A glutamate sits on a strand of this target, a BrnT family toxin, offering a negative charge beside a patch of phenylalanines, leucines and valines. An 87-residue helical minibinder was modelled against that site and edited, with each variant compared to the baseline, the best design up to that point. All structures and outcomes here were computed, and none was measured in an experiment.

Target sequence: MEFEWDPRKAEINFRKHRVRFEEAVEAFFDPNGVEFLYDTYSDDEIRFRLLAISSKLLLLVGYTVRQEEVFRIITARKATAFETRYYNESK

Starting binder: QDFEELVKYLEEAKSPEEFLSRFREFVEKVDPESALEVVKESEKYANKIVKEVAKNLGLSISEKSLLKVAFLMSIAEKEKEVEKRLQ

In silico complex, binder last:
């Protein structure tokens, strides 16, 4: 798995959510992570969300997949209380 | 019924490639109304199904993540195909 992102979007995301995309990368290695399809306007690009732990924080990470193996991170934030309950019940 | 049969069939896969081909094959063989239900249930339980299959195959965390993504993409593709068959 390879990871990429736009550095400008990473800065915007950090200012808004206080989560660095480097931290979001760690979430992809949570053995209990939960992945979802996410609605999109584009027929050409499937967007995903990952609900998973990084450094003991539960994150919701928005991403796309390029060339079957490159994970492009778009957003990352801390999970809500509802998402936390969902994660804990999905184990 | 058909979903439970699919899950059993998928759990017997001997590789990630076989897992994906078994999913596509199964969805194409059942009638369109059953196929739609099977696809929707597959999406609902995708993470649980892949977790069990990854355990059976001894996949690394990264291999499991790639399989989850590939499975979800296959589910989305099949849902569109089945909806067209019903129209």

In the starting model, the binder's fourth helix supplied most of the interface, and Asn47 reached in from the third. Binder residues Asn47, Lys68 and Leu72 all met that glutamate, the target's Glu35. Every edit below is to the binder.

## Variant 1: Asn47 to Phe

Binding-wise, the Asn47 to Phe variant was predicted to be severely impaired. Asn47 had rested against the target's Val34 and Glu35 and hydrogen-bonded to the Glu35 backbone. With Phe, the binder could not be placed reliably. A phenyl ring cannot make that bond and needs more room, either of which may explain the loss.

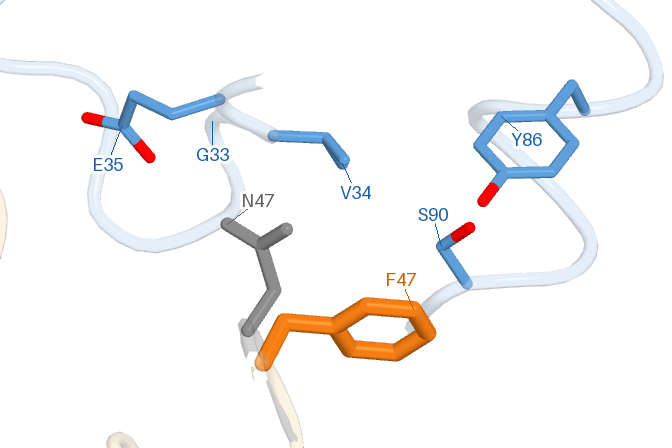
Asn47 to Phe near the target's Val34 and Glu35, with the old side chain in gray, the new one in orange and target residues in blue. Here and below, any dashes link polar atoms that lie close in one sampled model; some don't hold up in repeat predictions, and the text doesn't count them.

## Variant 2: Lys68 to Tyr

Lys68 to Tyr was called far worse for predicted binding. From the fourth helix, Lys68 had lain along the target's Glu35, formed a salt bridge with it and hydrogen-bonded to the Gly33 backbone. The variant had no dependable binding mode, plausibly because tyrosine lacks both the charge and the flexibility for that job.

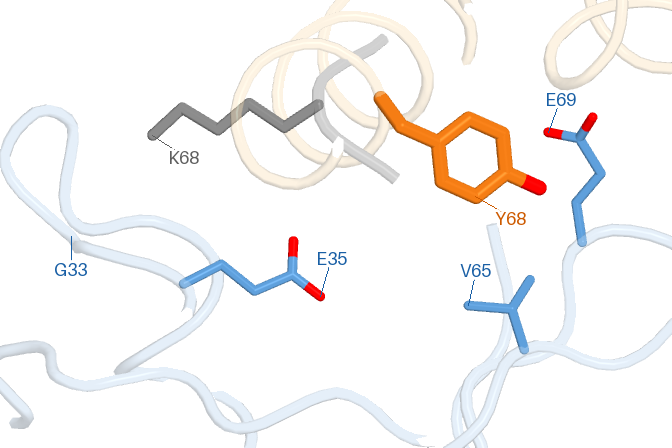
Lys68 to Tyr, with the target's Gly33 and Glu35.

## Variant 3: Asn47 to Phe, Lys64 to Met, Leu72 to Gln

Grafting Asn47 to Phe, Lys64 to Met and Leu72 to Gln onto the baseline greatly loosened its predicted grip. Lys64 had hydrogen-bonded to the backbone of the target's Pro31, while Leu72 had nestled against Glu35, Phe36, Leu37 and Phe48. No convincing complex emerged. Since Phe47 had been damaging alone, the result said little about the other two edits.

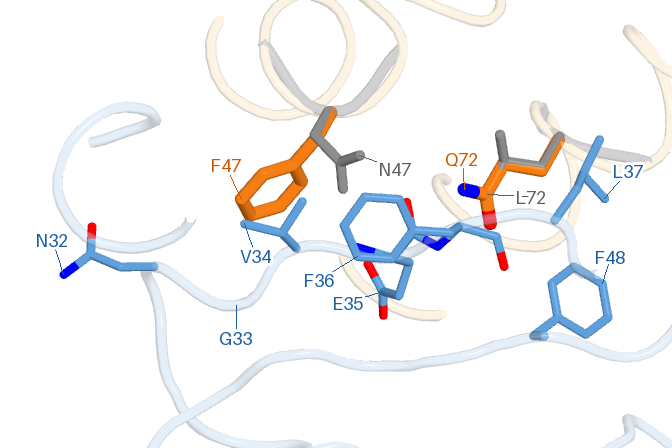
Leu72 to Gln and Asn47 to Phe, laid onto the earlier design's pose near the target's Val34, Glu35, Leu37 and Phe48.

## Variant 4: Asn47 to His, Leu72 to Met, Ala76 to Pro

The variant combining Asn47 to His, Leu72 to Met and Ala76 to Pro was predicted to bind much more weakly, and its placement was uncertain. Ala76 had touched the target's Leu37 from within the fourth helix, where proline would tend to cause a kink. Histidine might also have disturbed the bond from position 47 to the target's backbone, and methionine the fit at 72. Their effects could not be separated.

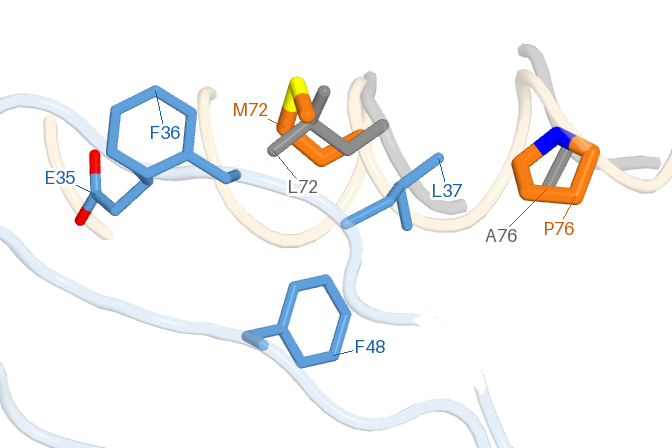
Leu72 to Met and Ala76 to Pro, laid onto the earlier design's pose beside the target's Leu37 and Phe48.

## Variant 5: Lys68 to His

For Lys68 to His, the computed call was far worse, with no trustworthy arrangement of the two chains. Histidine can donate a hydrogen bond, but it is shorter than lysine and mostly uncharged at neutral pH. It probably could not bridge the target's Gly33 and Glu35 as lysine had.

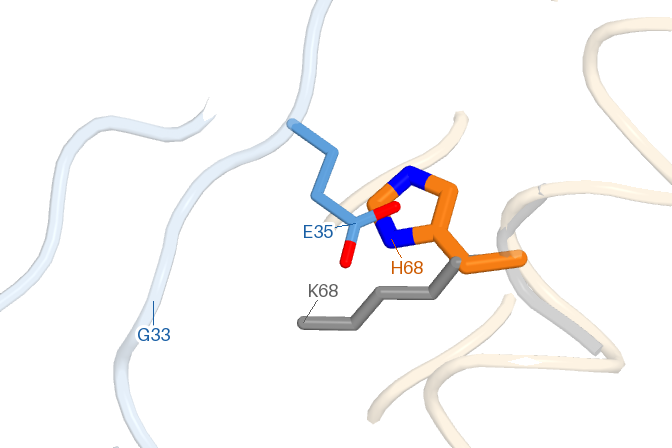
Lys68 to His, with the target's Gly33 and Glu35.

## Variant 6: Ser62 to Asp

Grafting Ser62 to Asp onto the baseline sharply weakened its modelled hold. Ser62, in the fourth helix, had only grazed the target's Met1 and Phe29, yet the variant found no reliable position on the target. A charge beside those nonpolar side chains may have been costly, though such faint contacts hardly explain so large a drop.

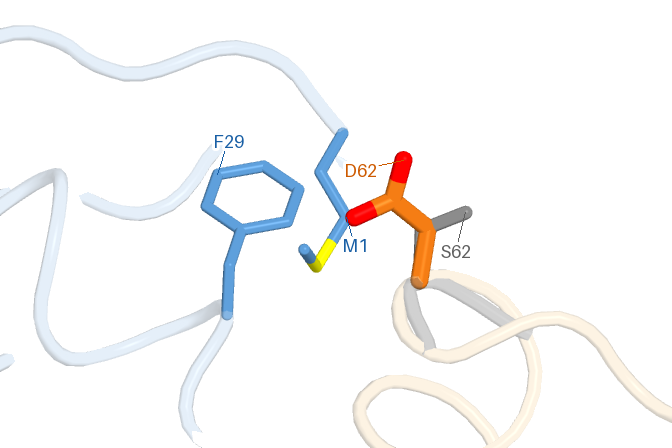
Ser62 to Asp, laid onto the earlier design's pose near the target's Met1 and Phe29.

## Variant 7: Leu72 to Glu

In predicted binding, the Leu72 to Glu variant was heavily impaired, and no credible complex formed. Leucine had covered the target's Leu37 and Phe48, right next to Glu35. Glutamate there would bury a charge against hydrophobic residues and bring it close to another acid, a likely double penalty.

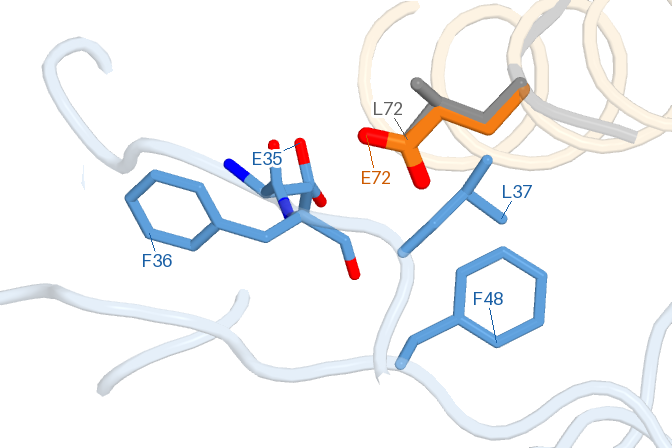
Leu72 to Glu, laid onto the earlier design's pose among the target's Glu35, Phe36, Leu37 and Phe48.

## Variant 8: Lys80 to Leu

Lys80 to Leu drew a prediction of far worse binding, with the docking left in doubt. Lys80, late in the fourth helix, had merely brushed the target's Asp43. Its positive charge may have helped at a distance, but the contacts did not account for the size of the loss.

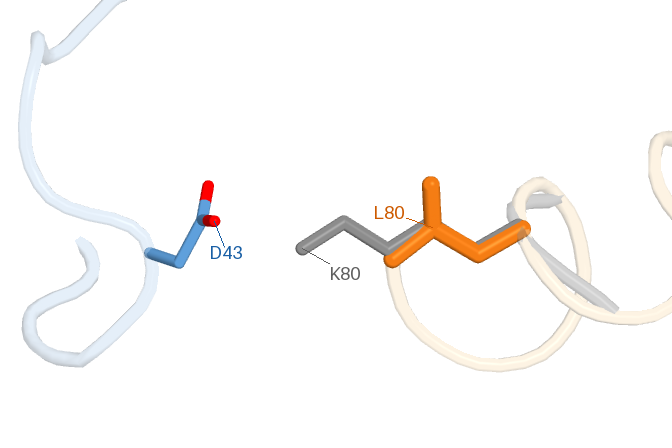
Lys80 to Leu, laid onto the earlier design's pose near the target's Asp43.

## Variant 9: Leu66 to Tyr

Grafting Leu66 to Tyr onto the baseline left its predicted grip about the same. Like leucine, tyrosine leaned from the fourth helix onto the target's Met1, Glu69 and Phe71, and it added a hydrogen bond to the Glu69 backbone. Meanwhile, binder Ser65 lost its bond to the backbone of the target's Phe28. Gain and loss may have cancelled, and the starting design remained the baseline.

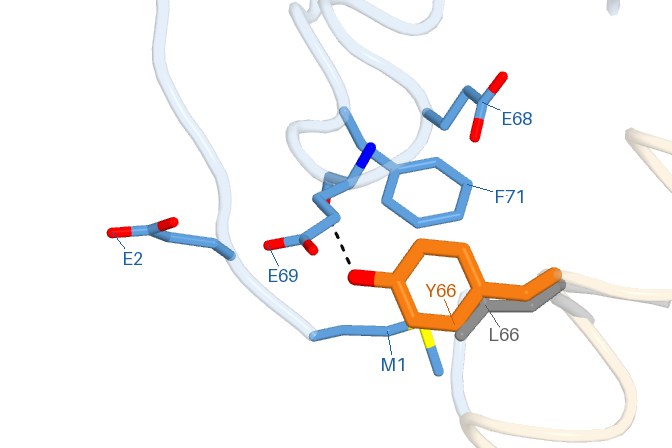
Leu66 to Tyr, with the target's Met1, Glu69 and Phe71.

## Variant 10: Lys68 to Leu

Binding by the Lys68 to Leu variant was expected to be badly impaired, and the model gave it no firm placement. Leucine offers a hydrocarbon surface, as lysine's stem does, but nothing to bond with the target's Gly33 or Glu35. Together with the tyrosine and histidine results, this pointed to lysine's charged tip as the essential part.

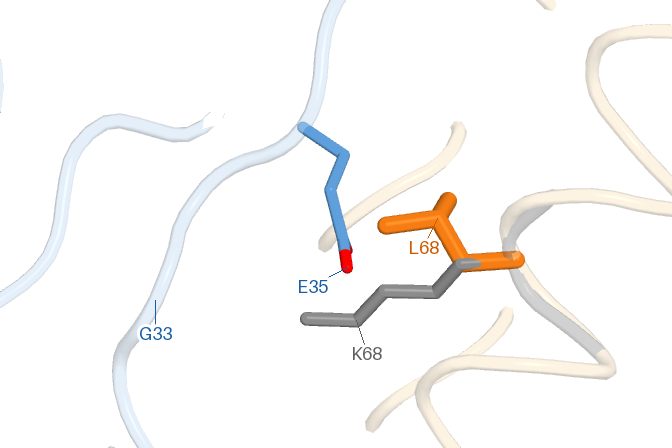
Lys68 to Leu, laid onto the earlier design's pose beside the target's Gly33 and Glu35.

## Variant 11: Ser65 to Lys

On Ser65 to Lys, the computed call was better. Serine, in the fourth helix, had touched the target's Met1 and hydrogen-bonded to the Phe28 backbone. Lysine gave up that bond but lay against Met1, Phe28, Phe71 and Glu35, forming a salt bridge with the last. Its long stem apparently suited the nonpolar patch while its tip reached the acid. This variant became the baseline.

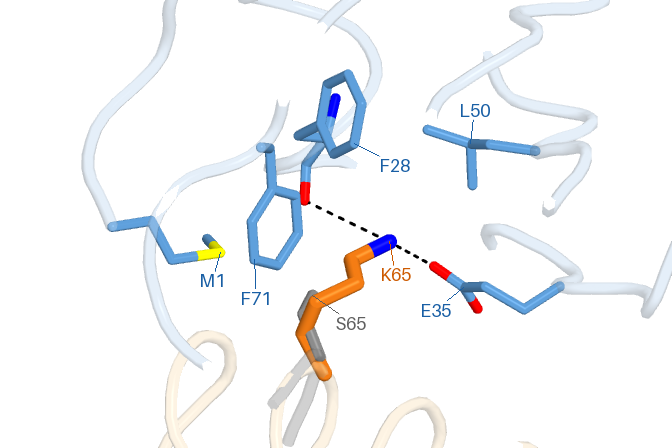
Ser65 to Lys, with the target's Met1, Phe28, Glu35 and Phe71.

## Variant 12: Lys51 to Met, Ser62 to Val, Lys65 to Glu

Adding Lys51 to Met, Ser62 to Val and Lys65 to Glu to the baseline greatly loosened its modelled grip and left no believable complex. Lys51, in the third helix, had made only glancing contact with the target's Lys91, as had Ser62 with Met1 and Phe29. Reversing the charge at 65 would turn the salt bridge with the target's Glu35 into repulsion, making it a natural suspect, but it was not tested alone.

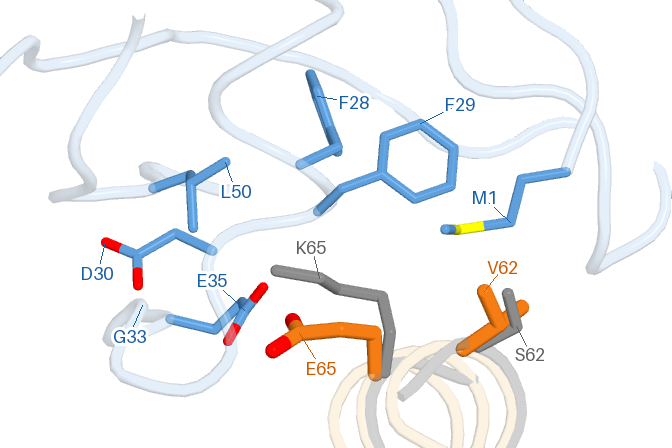
Lys65 to Glu and Ser62 to Val, laid onto the earlier design's pose near the target's Met1, Phe28, Phe29 and Glu35.

## Variant 13: Leu72 to Phe

Binding-wise, the Leu72 to Phe variant was predicted to be improved. Phenylalanine kept leucine's partners on the target, Glu35, Leu37 and Phe48, although binder Ala76 lost touch with Leu37. With no new partner to explain the gain, the broader ring may simply have covered this largely hydrophobic surface better. Phe72 joined Lys65 in the baseline.

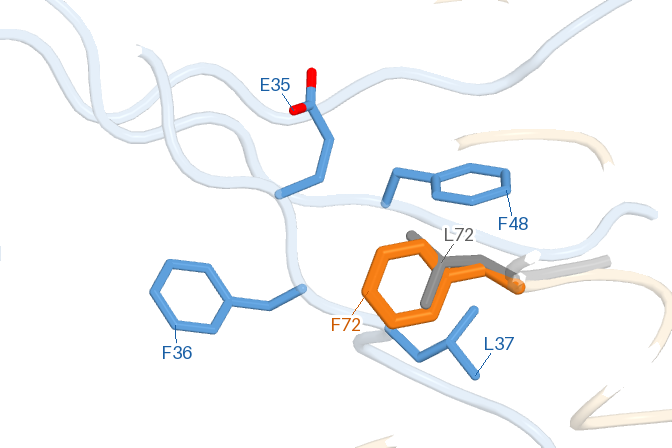
Leu72 to Phe, with the target's Glu35, Leu37 and Phe48.

## Variant 14: Lys80 to Arg

For Lys80 to Arg, the predicted call was no real difference. Lysine had skimmed the target's Ser42 and Asp43, whereas arginine made no lasting contact. Elsewhere, binder Val69 picked up the target's Phe71. Keeping the positive charge may be why arginine was tolerated where leucine was not. The baseline kept Lys80.

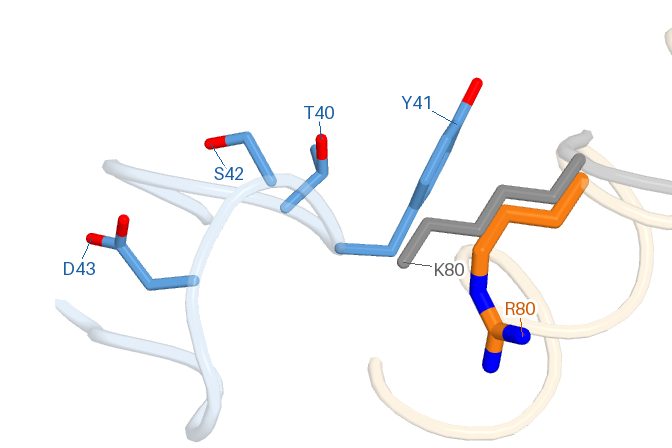
Lys80 to Arg, near the target's Ser42 and Asp43.

## Variant 15: Glu28 to Ser, Lys64 to Met, Lys80 to Arg

Grafting Glu28 to Ser, Lys64 to Met and Lys80 to Arg onto the baseline improved its predicted grip. Binder position 28, in the second helix, had no persistent target contact before or after. Met64 traded lysine's backbone hydrogen bond for nonpolar contact with the target's Pro31, and Arg80 just reached Thr40. Elsewhere, binder Lys51 gained a hydrogen bond to the target's Asn32, Ile61 met Pro31, and Leu66 met Glu69.

A snugger fit around the Pro31 loop is a plausible explanation. Arg80 alone had made no difference, but no single edit could be credited. All three entered the baseline.

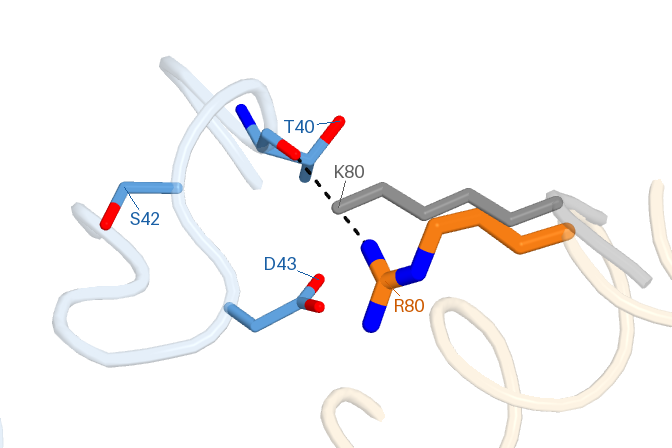
Lys80 to Arg, with the target's Thr40, Ser42 and Asp43.

## Variant 16: Glu43 to Phe, Asn47 to Trp, Lys68 to Phe

The variant with Glu43 to Phe, Asn47 to Trp and Lys68 to Phe was predicted to be severely impaired in binding, with no secure position on the target. Binder Glu43, in the third helix, had only lightly touched the target's Leu37. The other two edits removed the side chains bonding to Gly33 and Glu35, echoing earlier losses, though the blame could not be divided. The baseline stood.

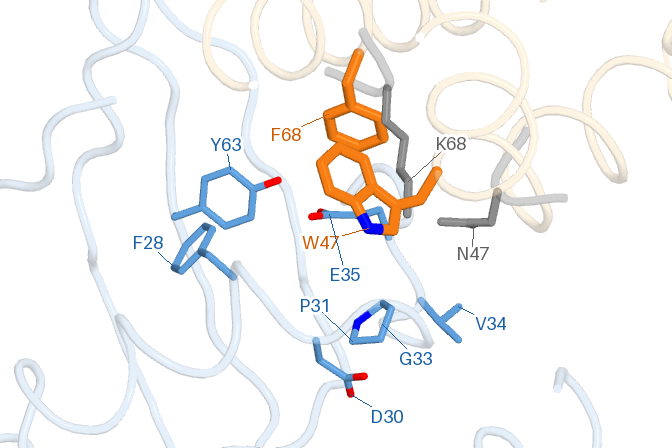
Asn47 to Trp and Lys68 to Phe, with the target's Gly33, Val34 and Glu35.

## The resulting design

The best design was variant 15, carrying Glu28 to Ser, Lys64 to Met, Ser65 to Lys, Leu72 to Phe and Lys80 to Arg. It was predicted to bind far better than the start, with a confidently modelled interface.

Final binder: QDFEELVKYLEEAKSPEEFLSRFREFVSKVDPESALEVVKESEKYANKIVKEVAKNLGLSISEMKLLKVAFFMSIAEKEREVEKRLQ

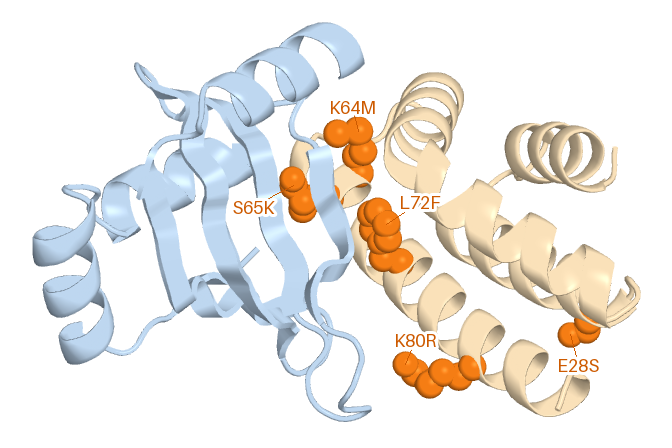
The whole final complex, with the target in pale blue, the binder in pale orange and the side chains that differ from the start as orange spheres.

## What this target wants

The predictions favored a binder built around the target's Glu35. Lysines at binder positions 65 and 68 paired with its charge, while Asn47 bonded to its backbone and Lys68 also to that of Gly33.

Around this polar center, they favored hydrophobic side chains. Phe72 covered the target's Leu37 and Phe48, and the unedited Val69 and Met73 also met Phe48. Leu66 lay against the target's Met1 and Phe71, with tyrosine serving about as well. Ile61 and Met64 flanked the target's Pro31, although methionine's own contribution was never isolated.

The predictions argued against a bulky aromatic at binder position 47, a neutral replacement for Lys68, an acid at 62 or 72, and leucine in place of the positive charge at 80. Glutamate at 65 and proline at 76 appeared only alongside other edits, but both are chemically sensible to avoid.